# Reading a minibinder interface with a NifU domain, one mutation at a time

The target was the NIF system FeS cluster assembly NifU C-terminal domain-containing protein.

Target sequence: MQKEQIETVLGKIRPALVRDGGNVELVGVKDGTVSVKLTGACAGCPMSTLTLKMGIEQILKKEIPEVKEVVAV

Starting minibinder sequence: SDLMELRRLLKKAAFEGTEESIEEFKREFEKHETRTDFSEDELRFLLASFMIMKIVVKDSPEDMRFLDRMTRRYRRQLRRLLQ

Every structure and binding outcome described here was predicted by computation, and none was measured.

## Helix 3 near the target's Pro46

The first variant carried R44H, in helix 3 of the binder, where Arg44 only grazed the target's Met47 and Leu50. It ranked far better than the starting design and became the incumbent, the design on which further mutations were made. His44 rested against the target's Pro46. A compact ring may have suited this surface better than a long, flexible, charged side chain that made little contact with it.

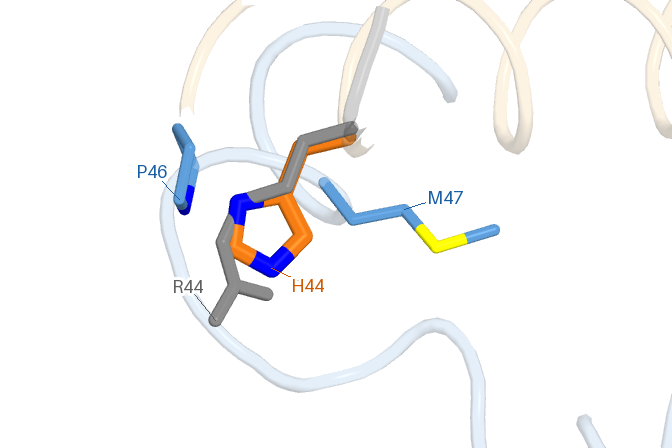
R44H beside the target's Pro46 and Met47, with the old side chain in gray, the new one in orange and target residues in blue. In every panel, a dashed line is a polar contact in that particular model; the text follows the consensus of the predictions, so the two can differ.

## Around the target's Met54, Gly55 and Gln58

In helix 1 of the binder, K11A shortened a lysine that lay against the target's Met54 and Gln58. Predicted binding was weaker than the incumbent's, so Lys11 stayed. Ala11 made only glancing contact with Met54, and the binder's Phe15 lost its contact with Gln58, although the backbone of the binder's Glu16 gained a hydrogen bond to the target's Lys62. Lysine has a long hydrocarbon stem beneath its charge, and that stem probably supplied packing that alanine could not.

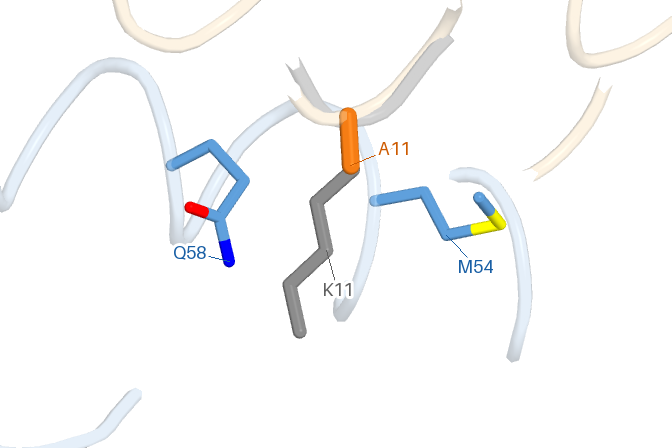
K11A shown with the target's Met54 and Gln58.

One helical turn along, A14Q enlarged a binder alanine that touched the target's Gln58. This variant ranked worse and was set aside. Gln14 contacted the target's Gly55 and Gln58 and formed a hydrogen bond to the Gly55 backbone, but the binder's Arg7, Leu10 and Lys11 all lost contact with the target's Met54. The larger side chain may have propped helix 1 away from that methionine, trading a broad patch of packing for a local gain.

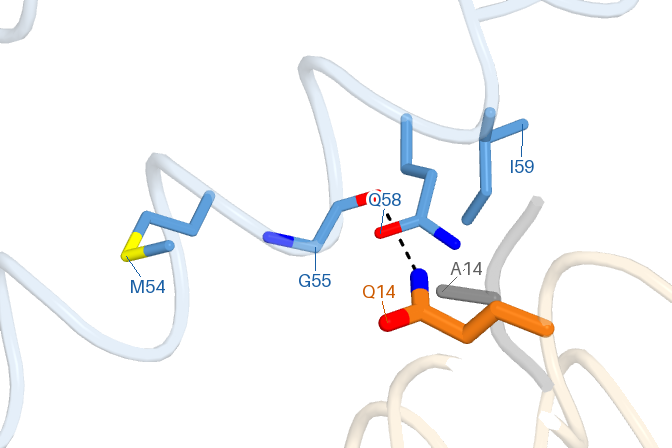
A14Q among the target's Met54, Gly55, Gln58 and Ile59.

I52Y placed an aromatic ring in helix 3, where the binder's Ile52 sat against the target's Thr51, Met54 and Gly55. The mutation was predicted to destabilize the complex greatly and was not kept. Tyr52 touched the target's Gly55 and Ile59 and hydrogen-bonded to the Gly55 backbone. The binder also shifted on the target, and its Phe15 came away from the target's Gln58 and Lys61. Glycine lets a neighboring helix approach closely, so tyrosine was probably too bulky to fit without moving the binder.

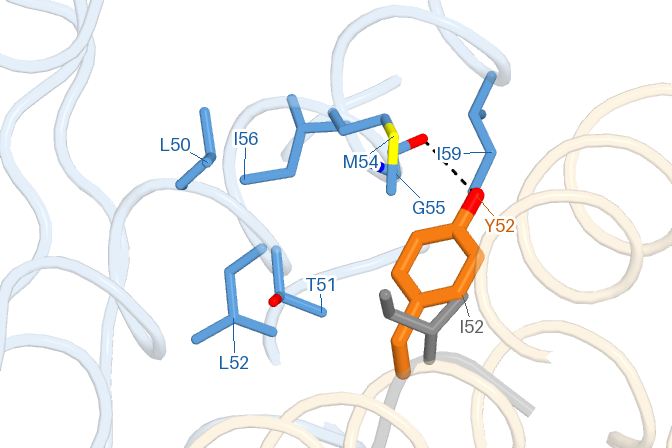
I52Y with nearby target residues, including Thr51, Met54, Gly55 and Ile59.

## The flanks of the interface

R75E reversed a charge in helix 4, where the binder's Arg75 donated a hydrogen bond to the backbone of the target's Asp20. Predicted binding was about the same, and the incumbent remained in place. Glu75 made no lasting contact with the target, and the binder's Lys54 lost its close packing against Asp20. The Arg75 hydrogen bond therefore seemed to contribute little, as often happens when water can take the place of a polar partner.

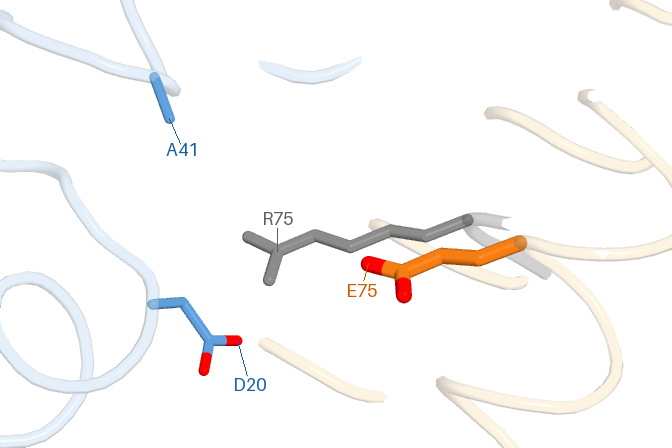
R75E near the target's Asp20 and Ala41.

H44E exchanged the binder's histidine, then resting on the target's Pro46, for glutamate. The variant was predicted to bind worse, and His44 was retained. Glu44 also lay against Pro46, so the contacts alone did not explain the difference. Since histidine ranked above both arginine and glutamate, one plausible reading was that the site preferred a largely neutral ring to a flexible side chain of either charge.

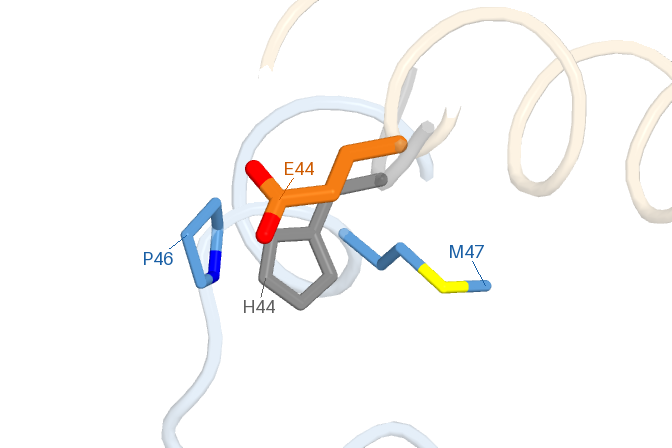
H44E next to the target's Pro46 and Met47.

In helix 1, F15A removed a binder ring that spanned the target's Gln58, Lys61 and Lys62. The mutation was expected to hurt binding and was dropped. Ala15 scarcely reached Lys62, and the binder's Ala14 lost contact with Gln58. Gains elsewhere, including a contact between the binder's Phe45 and the target's Met54, did not compensate. The broad face of Phe15 had probably covered the hydrocarbon portions of these polar target side chains, which a methyl group could not do.

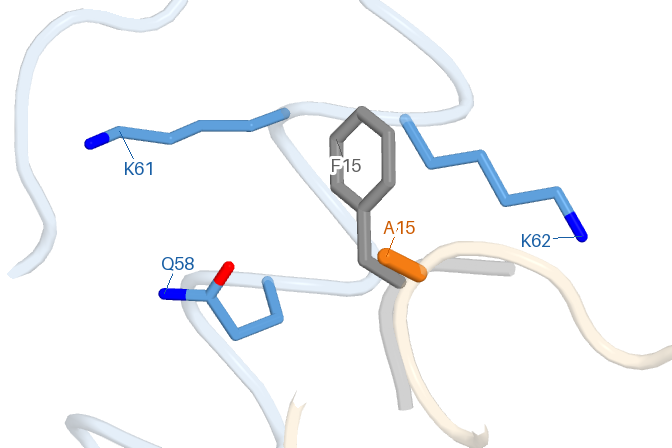
F15A opposite the target's Gln58, Lys61 and Lys62.

M64Q introduced an amide into helix 4, where the binder's Met64 lay along the target's Arg19. It ranked worse than the incumbent, which kept its methionine. Gln64 formed a hydrogen bond to Arg19 in place of the earlier packing. Polar groups must shed water to pair with each other, so the new bond may have been worth less than the nonpolar contact it replaced.

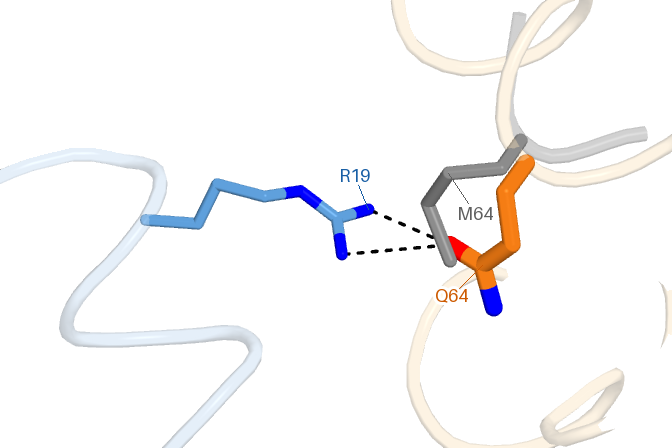
M64Q alongside the target's Arg19.

K54R preserved a positive charge in helix 3. The binder's Lys54 sat against the target's Asp20 and formed a salt bridge with it, close to the like charge of the target's Arg19. Predicted binding was much weaker, and the mutation was rejected. Arg54 kept the salt bridge but now pressed against Arg19, while the binder's Met64 lost its own contact with that residue. The binder's Arg75 also traded its hydrogen bond to the Asp20 backbone for a salt bridge. The broader guanidinium group probably crowded this network of charges, showing how much shape can matter even in a conservative substitution.

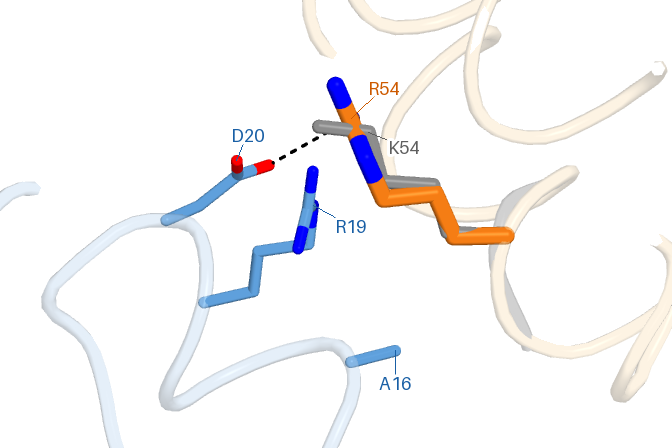
K54R with the target's Ala16, Arg19 and Asp20.

F15T put a small, branched, polar residue where the binder's Phe15 met the target's Gln58, Lys61 and Lys62. The variant ranked worse, leaving the incumbent unchanged. Thr15 only brushed Gln58 and Lys62. Nearby, the binder's Lys11 lost contact with the target's Met54, as did the binder's Ala14 with Gln58. Like alanine, threonine seemed too short to cover the patch and to hold the neighboring part of helix 1 in position.

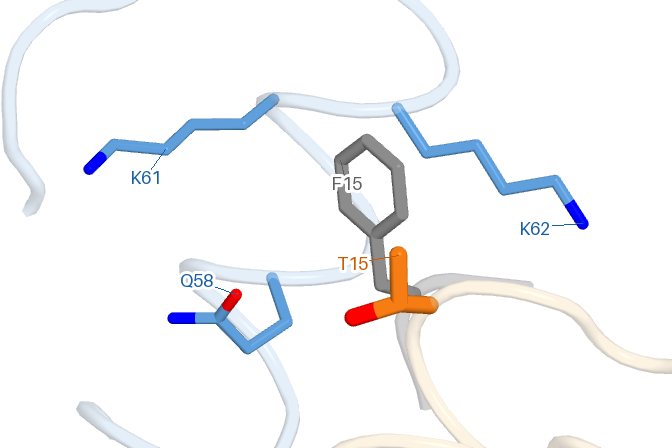
F15T facing the target's Gln58, Lys61 and Lys62.

F15H substituted a different aromatic ring for the same phenylalanine, against the same target residues. This variant was also predicted to bind worse and was not carried forward. His15 made only faint contact with the target's Gln58 and Lys62, and the binder's Lys11 and Ala14 lost the same contacts as with threonine. Aromatic character alone was apparently insufficient, probably because histidine is smaller and more polar than phenylalanine.

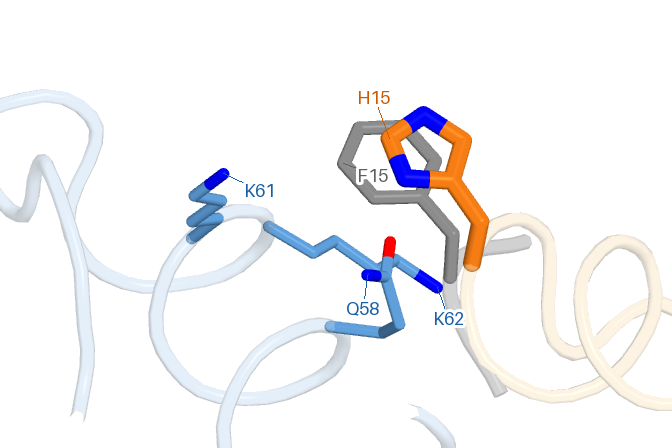
F15H beside the target's Gln58, Lys61 and Lys62.

In helix 4, D68W replaced a binder aspartate that formed a salt bridge with the target's Arg19 while lying near the negative charge of the target's Asp20. The variant ranked far worse, so Asp68 stayed. Trp68 lay across both Arg19 and Asp20, but the binder's Met64 and Lys54 lost their respective packing against those residues. A new salt bridge from the binder's Arg75 to Asp20 did not make up the difference. Losing the charge partner of Arg19 and inserting a bulky ring likely cost more than was gained by easing repulsion.

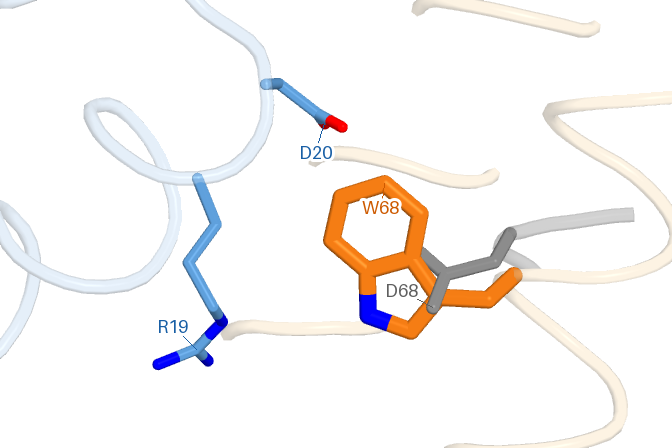
D68W shown with the target's Arg19 and Asp20.

## A binder loop

T34N altered a loop threonine of the binder that had no persistent contact with the target. The variant ranked about level with the incumbent and was not adopted. Asn34 likewise found no regular partner on the target, so exchanging one small polar residue for another here probably left the interface undisturbed.

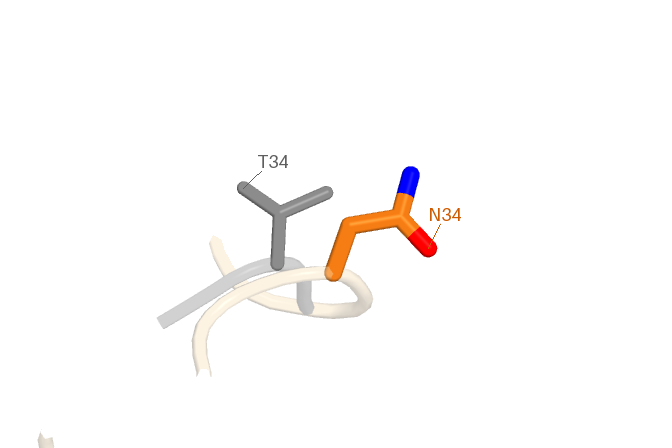
T34N in a binder loop, with no target residue close enough to be drawn.

## Helices 1 and 3 along the target's Met47 to Lys62

R7F changed an arginine in helix 1 of the binder that leaned on the target's Met54. Predicted binding was much stronger, and this variant, carrying both R44H and R7F, became the incumbent. Phe7 contacted the same methionine, a partner whose sulfur and hydrocarbon groups generally suit an aromatic ring. Helix 3 contacts changed too: the binder's His44 left the target's Pro46, settled against its Cys45 and Met47, and hydrogen-bonded to its Ser48. Meanwhile, the binder's Phe45 and Leu47 lost contact with the target's Leu50 and Met47, respectively. The gain may have come from better nonpolar packing at Met54, from the rearrangement around His44, or from both.

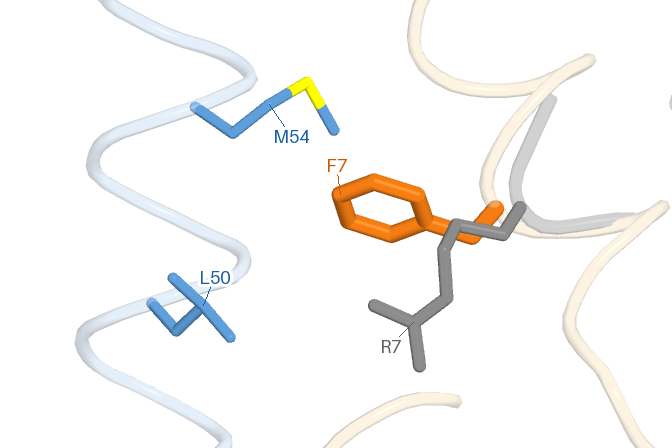
R7F near the target's Leu50 and Met54.

On this new background, F15I put a branched hydrophobic residue in place of the binder ring that covered the target's Gln58, Lys61 and Lys62. The mutation was expected to hurt binding severely and was discarded. Ile15 just skimmed Gln58 and Lys62. Although some helix 3 contacts were gained, the binder's Ala14 lost contact with Gln58 and its His44 lost the hydrogen bond to the target's Ser48. Taken with alanine, threonine and histidine, isoleucine suggested that the site needed the reach and flat nonpolar face of phenylalanine together.

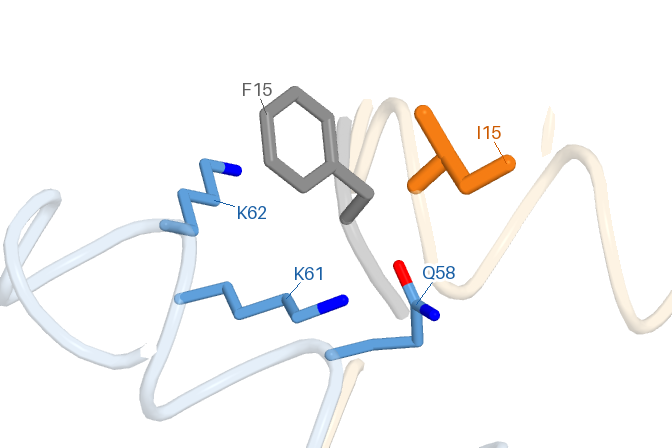
F15I across from the target's Gln58, Lys61 and Lys62.

I52V trimmed one carbon from the binder's Ile52, which in this incumbent nestled against the target's Leu52 and Gly55. The variant was predicted to bind far worse, and isoleucine was retained. The binder moved on the target, bringing Val52 against the target's Leu50, Met54 and Gly55. In helix 1, Phe7 and Leu10 lost contact with the target's Met54, and Lys11 with its Gln58. Because both the larger tyrosine and the smaller valine displaced the binder, Ile52 probably acted as a closely fitted spacer that set the position of both helices.

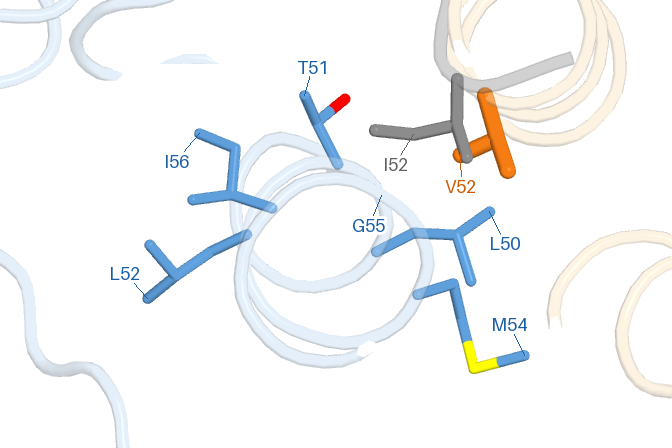
I52V with surrounding target residues, including Leu50, Leu52, Met54 and Gly55.

A48H added a ring to helix 3, where the binder's Ala48 touched the target's Thr51 and Leu52. The mutation was predicted to destabilize the complex, and the incumbent stood. His48 kept those contacts, reached the target's Cys42 and Ser48, and hydrogen-bonded to the target's backbone at Ala41 and Ser48. However, the binder's His44 lost its contacts with the target's Cys45 and Met47, and touched Ser48 without hydrogen-bonding to it. The two histidines may have competed for the same region, with the newcomer disrupting a more useful arrangement.

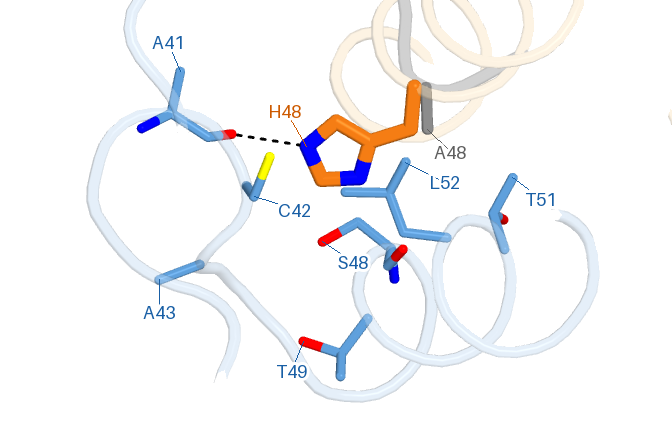
A48H among target residues including Ala41, Cys42, Ser48, Thr51 and Leu52.

## The interface as a whole

The best design overall carried R7F and R44H. It ranked far better than the starting design, and its interface was predicted with confidence.

Final minibinder sequence: SDLMELFRLLKKAAFEGTEESIEEFKREFEKHETRTDFSEDELHFLLASFMIMKIVVKDSPEDMRFLDRMTRRYRRQLRRLLQ

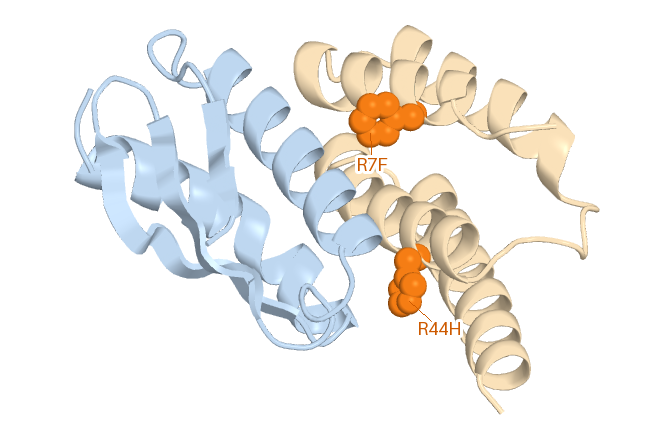
The whole final complex, with the target in pale blue, the binder in pale orange and the side chains changed by R7F and R44H as orange spheres.

Along helix 1 of the binder, the predictions favored broad packing against the target's Met54, Gln58, Lys61 and Lys62. That meant phenylalanine at positions 7 and 15, the long stem of lysine at 11 and a small alanine at 14. In helix 3, they favored histidine at 44 near the target's Cys45, Met47 and Ser48, a small side chain at 48, and the particular size of isoleucine at 52. The binder's Met51 and Ile55 covered nonpolar target residues including Ile13, Leu17 and Ile59, but neither was varied, so their preferences remained untested.

At the target's Arg19 and Asp20, the predictions favored complementary charges from the binder's Asp68 and Lys54, with its Met64 providing nonpolar contact to the arginine. Binder positions 34 and 75 each tolerated the one substitution tried.

The changes to avoid, by these predictions, were shortening Lys11, giving up the ring of Phe15, enlarging Ala14 or Ala48, resizing Ile52, placing arginine or glutamate at 44, making Met64 polar, and adding bulk at 54 or 68. New hydrogen bonds from binder positions 14, 48, 52 and 64 all came with weaker predicted binding, so on this target an added polar contact appeared to be a poor exchange for packing that already fitted.